The site on this HTH domain-containing protein from Vibrio poses a problem of mixed chemistry. Aromatic and aliphatic side chains lie among lysines, polar helix faces and exposed backbone, so an antibody Fv has to cover oily surface while finding partners for the polar groups it buries.

Target sequence: MSNLFLSENRSQYLKSLFPELTDKQFNCLFYYSLGFPSEKIAKIVGCSNKTIRNQIQILKEKLSLHTSSDLRIIFLIRVITPREDHA

Starting Fv: VH: EVQLVQSGAEVKKPGESLKISCKGSGYNFTDDDIGWVRQMPGKGLEWMGVIDPSDSDARYSPSFQGQVTISADKSISTAYLQWSSLKASDTAMYYCARRFVYFPGFIPYHGMDVWGKGTTVTVSS VL: QSVLTQPPSASGTPGQRVTISCSGSSSNIGGNDVYWYQQLPGTAPKLFIYRNNERPSGVPDRFSGSKSGTSASLAISGLRSEDEADYYCAAFDTSLIRLVFGTGTKVTVL

Modelled complex:
């Protein structure tokens, strides 16, 4: 069984940690946070590299971040801390 | 209820232009892709292309690249399939379908889950 | 051109089990999930199986899917007259970076 795949309940919980994101945006954040470069994400999702780069830019804007590497950091922080402690 | 409502049947002559539509309702239109599928009379399903309505980025099967234009107007939740010059060989049924982007368990979902009823296009002299 | 191959027809009598094969390659079925669509005469395709063996709400449990290697199969147990339709497999192809459809199988209930 691949370590990349989760139960539906677990994936819904992880998505709930990012209420500001759409499902499309959260999926992009999830794969990006696993270390996938945008071109690999595009192949997995079945879209263009441009679409993934646009999603990464939207993620930075929605999460008030300056760099793409910060996306991986905020993903980790929210996963390892209780939701009420994200401030 | 998620629905895709397609424009009505078209009867055209070779050389005419045509733009058919697919209006989505019951979901956030920009969350998911819209794909187009051709079915020639008595034949199977052919993937034509797909568009992400959020950025209007379209991708085409090589057989259809340069033959049609796929576009979207997200302000009215509508995707389009367009020909600049129809041929008799374009006579077919054309379906739009939603490619659902939500990945239960983060397994990519590439299938088309909701289909329009289809638009019949007839091109004849 | 289709990259997924299905038998053009299959038939059975009411109550029988009918199976439909779908043959692909490592770039599609071998690495990606399989979907099955039912197309009743004169209607749009309807998703019947996703993620190899899962059914959307409203699809009878007599429809089941399986996958082994680069091939997939749809089984219809307890065949009914309303199951008479065309059935298409589909899978994402990583080389083409798109969904590909099978050639289609017409199921006839005798």
């Amino acid at each position: 069984m691949s370590n990349l795949f989760l139960s539906e309940n677990r994936s819904q919980y992880l998505k709930s940690l990012f209420p500001e994101l759409t499902d499309k945006q959260f999926n992009c954040l999830f794969y990006y946070s696993l270390g996938f470069p945008s071109e690999k994400i595009a192949k997995i999702v079945g879209c263009s590299n441009k679409t993934i780069r646009n999603q990464i830019q939207i993620l930075k804007e929605k999460l008030s971040l300056h760099t793409s590497s910060d996306l991986r950091i905020i993903f980790l922080i929210r996963v390892i801390t209780p939701r009420e402690d994200h401030a | 209820e998620v629905q895709l409502v397609q424009s009505g049947a078209e009867v055209k002559k070779p050389g005419e232009s045509l733009k058919i539509s697919c209006k989505g309702s019951g979901y956030n239109f920009t969350d998911d892709d819209i794909g187009w599928v051709r079915q020639m009379p008595g034949k199977g399903l052919e993937w034509m292309g797909v568009i992400d309505p959020s950025d209007s980025d379209a991708r085409y099967s090589p057989s259809f690249q340069g033959q049609v234009t796929i576009s979207a107007d997200k302000s009215i939740s509508t995707a389009y399939l367009q020909w600049s010059s129809l041929k008799a060989s374009d006579t077919a049924m054309y379906y739009c379908a939603r490619r659902f982007v939500y990945f239960p368990g983060f397994i990519p979902y590439h299938g088309m889950d909701v289909w329009g009823k289809g638009t019949t296009v007839t091109v004849s002299s | 051109q289709s990259v997924l191959t299905q038998p053009p027809s299959a038939s059975g009598t009411p109550g029988q089990r009918v199976t439909i094969s779908c043959s692909g390659s490592s770039s599609n079925i071998g690495g990606n999930d399989v979907y099955w669509y039912q197309q009743l005469p004169g209607t749009a395709p309807k998703l019947f199986i996703y993620r190899n063996n899962e059914r959307p709400s409203g699809v009878p449990d007599r429809f089941s899917g399986s996958k082994s290697g680069t091939s997939a199969s749809l089984a219809i147990s307890g065949l009914r007259s309303e199951d008479e339709a065309d059935y298409y497999c589909a899978a994402f192809d990583t080389s083409l970076i798109r969904l590909v459809f099978g050639t289609g199988t017409k199921v006839t209930v005798l």

All structures and binding differences here are a computer model's assessment of predicted interfaces, and none is measured. Numbering runs sequentially along each chain. Antibody residues are marked VH or VL, and unmarked residues belong to the target.

At the start, VH Asp33 and VH Asp52 form salt bridges with Lys24, CDR-H2 reaches Thr51 and Asn54, and the long CDR-H3 extends from Phe5 across Phe30 and Tyr31 to Gly46. Each step alters the best design so far, called the parent.

## Step 1: VH 103 and VL 97

VH F103L and VL I97L together are predicted to bind worse, and the parent stays. VH Phe103, in CDR-H3, rests against Asn27, Tyr31 and Val45, while VL Ile97, in CDR-L3, only grazes Lys43 and Gly46. The variant cannot be placed reliably, so its contacts are unknown. Losing a broad aromatic face is a plausible cost, but the two changes cannot be separated.

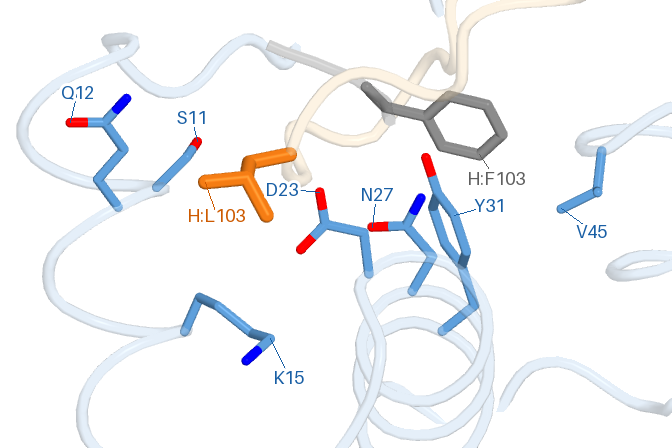
VH F103L near Asn27, Tyr31 and Val45, with the old side chain gray, the new one orange and target residues blue. Throughout, dashed lines are the polar contacts of just the one model drawn; the text goes by what most predictions agree on, which may be fewer bonds.

## Step 2: VH 54

With VH S54R, predicted binding is reduced. The CDR-H2 serine sits at the fringe of Lys24, and no dependable structure emerges for the arginine. A long, positive side chain may crowd or repel a lysine that the neighboring aspartates hold. The serine is retained.

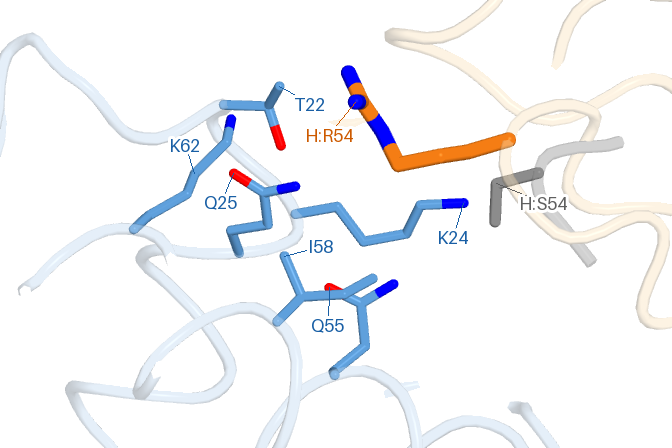
VH S54R with Lys24, Gln55, Ile58 and Lys62.

## Step 3: VH 54 and VH 99

The pair VH S54Y and VH R99Y is predicted to bind worse and is dropped. In the parent, VH Arg99 of CDR-H3 hydrogen-bonds to the backbone of Val45 and Gly46. Tyrosine is unlikely to reproduce that arrangement, and at VH 54 it again puts bulk beside Lys24. The variant's geometry is uncertain, and either change could be responsible.

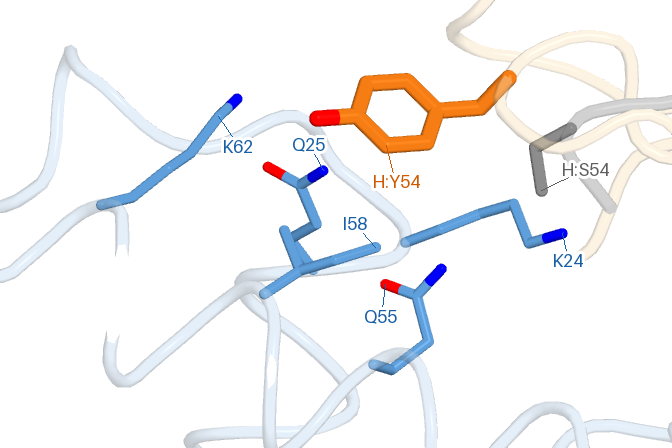
VH S54Y with Lys24, Gln25, Gln55 and Ile58.

## Step 4: VH 105

VH G105V reduces predicted binding, leaving the parent in place. VH Gly105, in CDR-H3, uses its backbone to hydrogen-bond with Ser11 and the backbone of Leu6. So close an approach probably leaves little room for a branched side chain, although the valine variant yields no trustworthy model to confirm this.

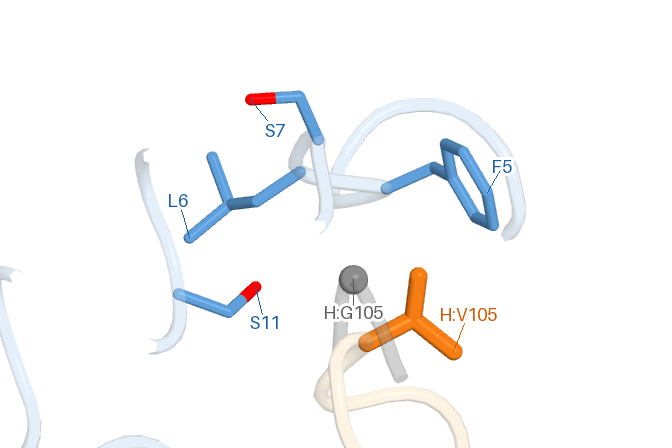
VH G105V beside Phe5, Leu6, Ser7 and Ser11.

## Step 5: VH 102 and VH 105

Combining VH Y102L with VH G105T gives a design predicted to bind worse, which is set aside. The changes remove a CDR-H3 ring that lies against Asp23 and put a branched side chain where glycine meets Leu6 and Ser11. The new contacts are unresolved. The result fits crowding at VH 105, but the lost tyrosine may also matter.

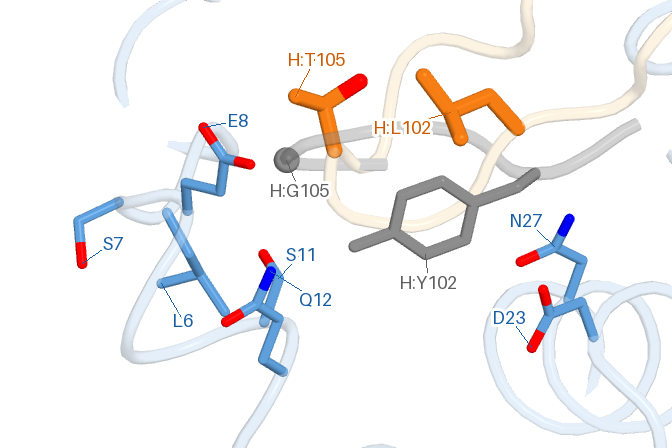
VH G105T and VH Y102L with Leu6, Ser11, Gln12 and Asp23.

## Step 6: VL 92

After VL F92Y, predicted binding is essentially unchanged. The CDR-L3 phenylalanine touches Gly46. Tyrosine keeps that contact, leans against Lys43 and hydrogen-bonds to its backbone, while VH Phe103 loses touch with Tyr31. The gain and loss may offset each other, and the parent keeps phenylalanine.

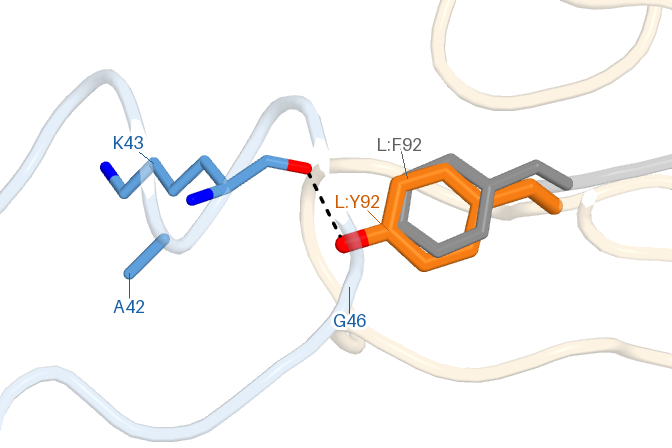
VL F92Y next to Ala42, Lys43 and Gly46.

## Step 7: VH 31

VH D31W is predicted to bind worse and is not kept. The CDR-H1 aspartate makes only glancing contact with Thr22 and Lys24, and the tryptophan variant has no well-defined placement. A large ring may fit this polar edge poorly, and the change also removes a negative charge near the lysine.

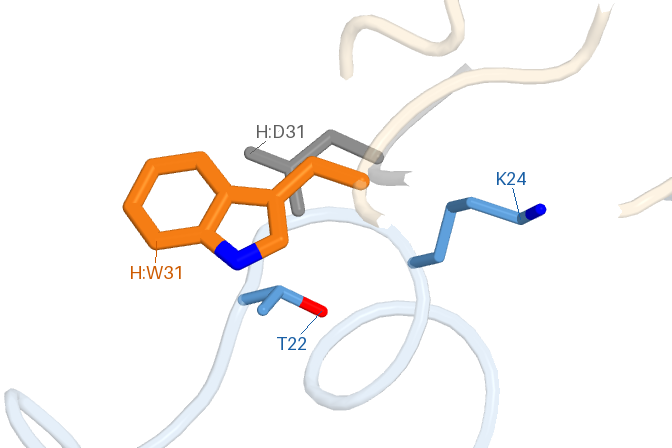
VH D31W with Thr22 and Lys24.

## Step 8: VH 105

Predicted binding is reduced by VH G105L, so glycine stays. Leucine branches farther from the backbone than valine or threonine, yet it too gives no reliable complex. The shared explanation may be that these side chains obstruct the approach to Leu6 and Ser11, or that the loop needs a backbone shape that favors glycine.

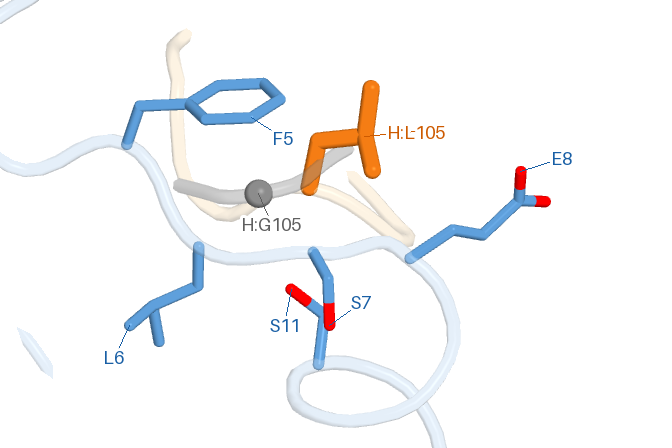
VH G105L among Leu6, Ser7, Glu8 and Ser11.

## Step 9: VH 101 and VH 107

VH V101Q with VH I107K is predicted to bind better, and this design becomes the parent. Both positions lie in CDR-H3. VH Gln101 preserves the valine's backbone hydrogen bond to Asn27 but not its contact with Lys24. VH Lys107 lies against Phe5 as the isoleucine does, presumably through its methylene chain, and VH His110 loses contact with Val45.

These contacts do not explain the gain. Polar side chains may suit partly exposed positions, but this step cannot credit either change alone.

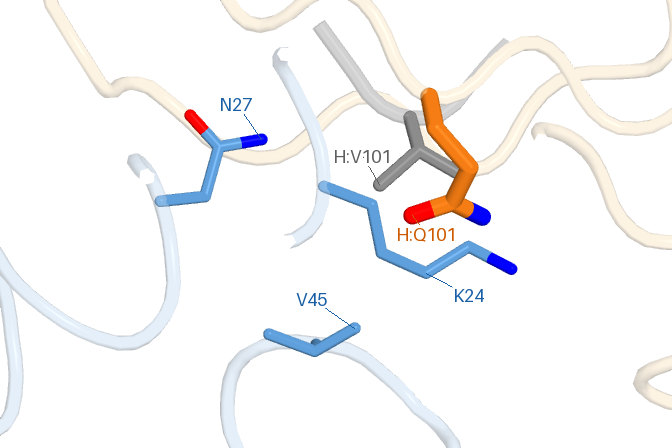
VH V101Q with Lys24, Asn27 and Val45.

## Step 10: VH 106

VH F106H is predicted to bind worse, and the parent stands. VH Phe106, in CDR-H3, nestles among Leu6, Ser11, Lys15, Phe26 and Phe30. Histidine keeps the backbone hydrogen bond to Tyr31 but leaves that pocket, touching Glu8 and hydrogen-bonding to the backbone of Leu6 and Glu8.

Nearby, VH Phe103 trades Asn27 for Glu8, and VH Pro104 gains Ser11 and Asp23. Hydrogen bonds from VH Tyr102 to Gln12 and from VH Asp55 to Asn54 disappear. The new polar contacts apparently do not repay the loss of a buried hydrophobic ring.

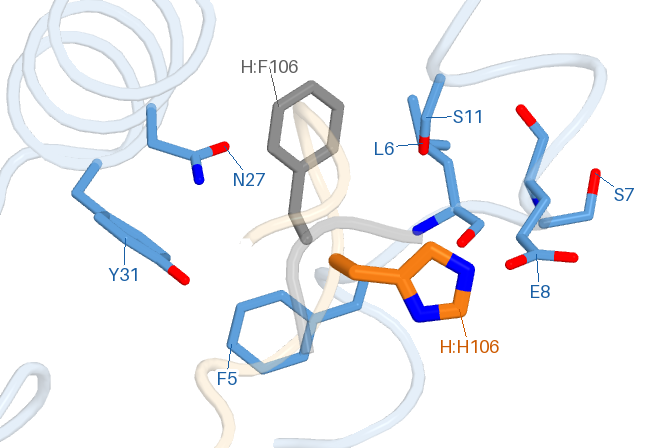
VH F106H with Leu6, Glu8, Ser11 and Tyr31.

## Step 11: VH 108

With VH P108E, the design is predicted to bind far worse and is discarded. The proline sits against Phe5 and Ile44 and restricts the CDR-H3 backbone. Glutamate would loosen the loop and bring a charge to nonpolar surface. Both costs are inferred, since the variant's own binding mode is uncertain.

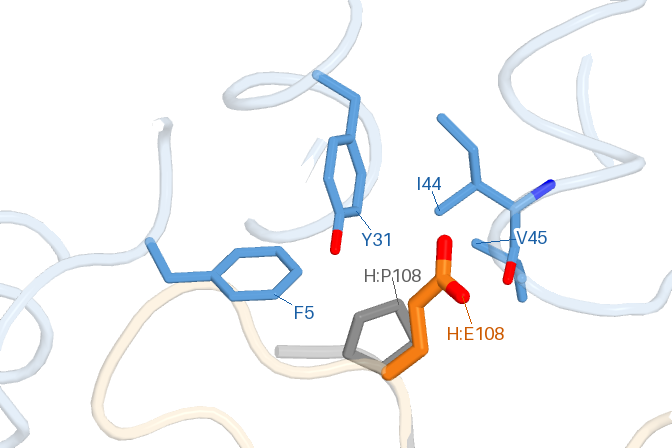
VH P108E laid onto the parent's pose, near Phe5, Tyr31, Ile44 and Val45.

## Step 12: VH 99

VH R99H sharply reduces predicted binding, so arginine remains. Its hydrogen bonds to the backbone of Val45 and Gly46 lie at the end of a helix, where free carbonyls welcome a positive donor. No credible complex is obtained with histidine. Like the tyrosine tried earlier, it probably lacks the flexible reach and charge that this spot favors.

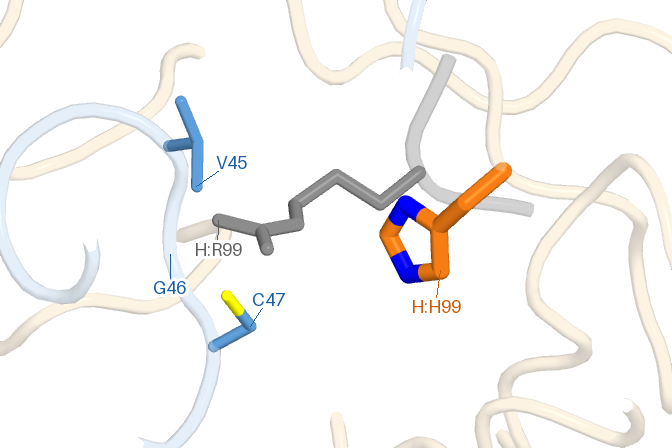
VH R99H facing Val45, Gly46 and Cys47.

## Step 13: VH 59

Predicted binding is improved by VH R59Y, which is carried forward. This CDR-H2 arginine hydrogen-bonds to the backbone of Gly46, whereas the tyrosine spreads over Gly46, Cys47 and Ser48. Elsewhere, VH Gln101 gains contact with Lys24 and VH Phe103 loses Val45. A flat ring covering this loop of small residues seems to be worth more than the hydrogen bond it replaces.

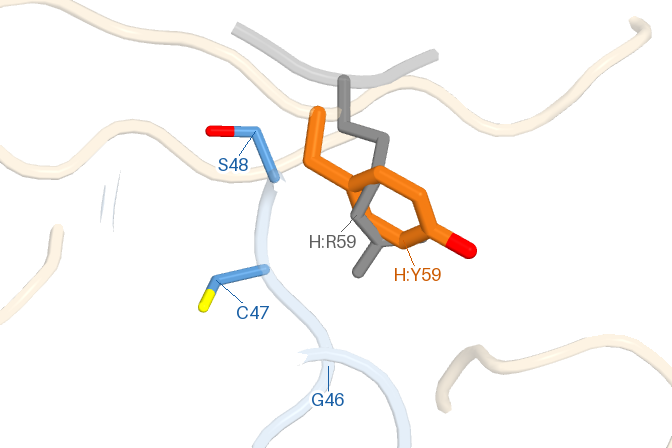
VH R59Y with Gly46, Cys47 and Ser48.

## Step 14: VH 55

VH D55S is predicted to bind better and gives the new parent. The CDR-H2 aspartate hydrogen-bonds to Thr51 and Asn54, while the serine simply touches Asn54. The gains appear around it: the backbone of VH Asp32 bonds to Lys24, VH Asp52 bonds to Gln55, and VH Asp57 settles against Thr51. A smaller, neutral residue may relieve crowding and repulsion in this acidic loop, letting its neighbors seat better.

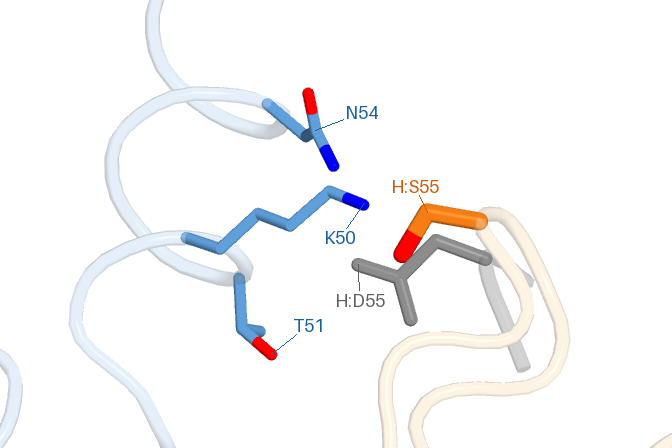
VH D55S near Lys50, Thr51 and Asn54.

## Step 15: VH 106

In this parent, VH F106H is again predicted to bind worse and is not adopted. Histidine retains the backbone bond to Tyr31 but exchanges Leu6, Ser11, Phe26 and Phe30 for Glu8. VH Phe103 and VH Pro104 pick up contacts, while VH Gln101 loses Lys24 and Asn27, and VH Asp32 loses Lys24. The repeated result suggests that the phenylalanine both fills the pocket and positions the loop.

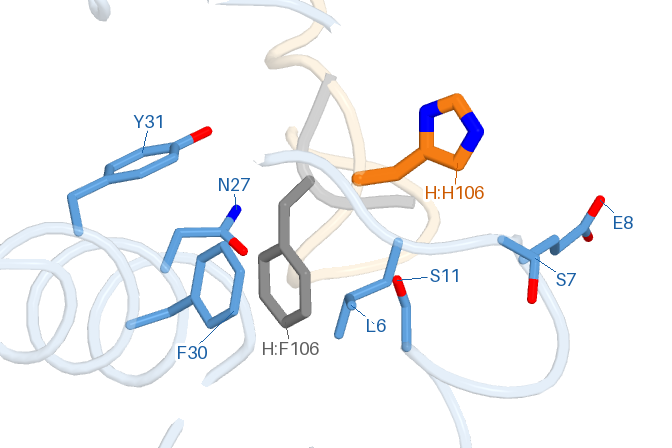
VH F106H with Leu6, Glu8, Ser11, Phe30 and Tyr31.

## Step 16: VH 101

Restoring valine with VH Q101V reduces predicted binding, so glutamine stays. Valine still touches Lys24, but the backbone hydrogen bond to Asn27 is gone. VH Asp32 loses its bond to Lys24, VH Asp52 lies less closely against that lysine, and VH Tyr102 leaves Asp23.

Valine allows the Asn27 bond in the starting design, so the effect probably depends on the surrounding loops. This step supports glutamine in the present setting and leaves the contribution of VH Lys107 unknown.

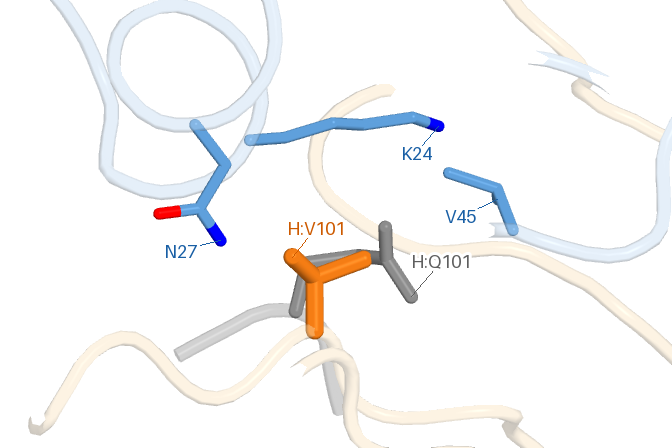
VH Q101V with Lys24, Asn27 and Val45.

## The resulting design

The best design overall is the one from step 14, carrying VH D55S, R59Y, V101Q and I107K with VL unaltered. It is predicted to bind far better than the start, and its interface is modelled with confidence.

Final Fv: VH: EVQLVQSGAEVKKPGESLKISCKGSGYNFTDDDIGWVRQMPGKGLEWMGVIDPSSSDAYYSPSFQGQVTISADKSISTAYLQWSSLKASDTAMYYCARRFQYFPGFKPYHGMDVWGKGTTVTVSS VL: QSVLTQPPSASGTPGQRVTISCSGSSSNIGGNDVYWYQQLPGTAPKLFIYRNNERPSGVPDRFSGSKSGTSASLAISGLRSEDEADYYCAAFDTSLIRLVFGTGTKVTVL

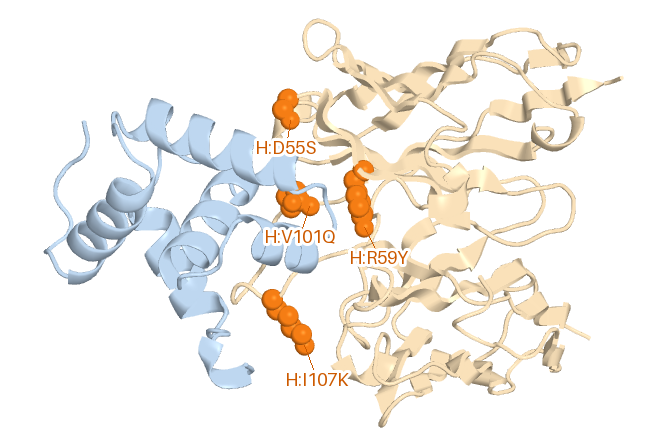
The whole final complex, with the target pale blue, the Fv pale orange and side chains that differ from the start as orange spheres.

## What the target asks of a binder

The predictions favor a CDR-H3 with phenylalanine at VH 106 for the pocket of Leu6, Phe26 and Phe30, glycine at VH 105 for backbone pairing, and proline at VH 108 against Phe5 and Ile44. They also favor arginine at VH 99 for the backbone of Val45 and Gly46, and glutamine over valine at VH 101. The rings at VH 102 and VH 103 contribute contacts, though neither is tested alone.

On the polar side, the best model holds Lys24 with VH Asp33 and VH Asp52, and Lys50 with VH Asp57. Small, neutral serine is preferred at VH 55 and tyrosine at VH 59, while VL 92 accepts phenylalanine or tyrosine.

The predictions argue against bulk beside Lys24 at VH 31 or VH 54, branched side chains at VH 105, histidine at VH 99 or VH 106, and glutamate at VH 108. An extra hydrogen bond is not by itself a predicted gain here, and a change is best judged together with what happens to its neighbors.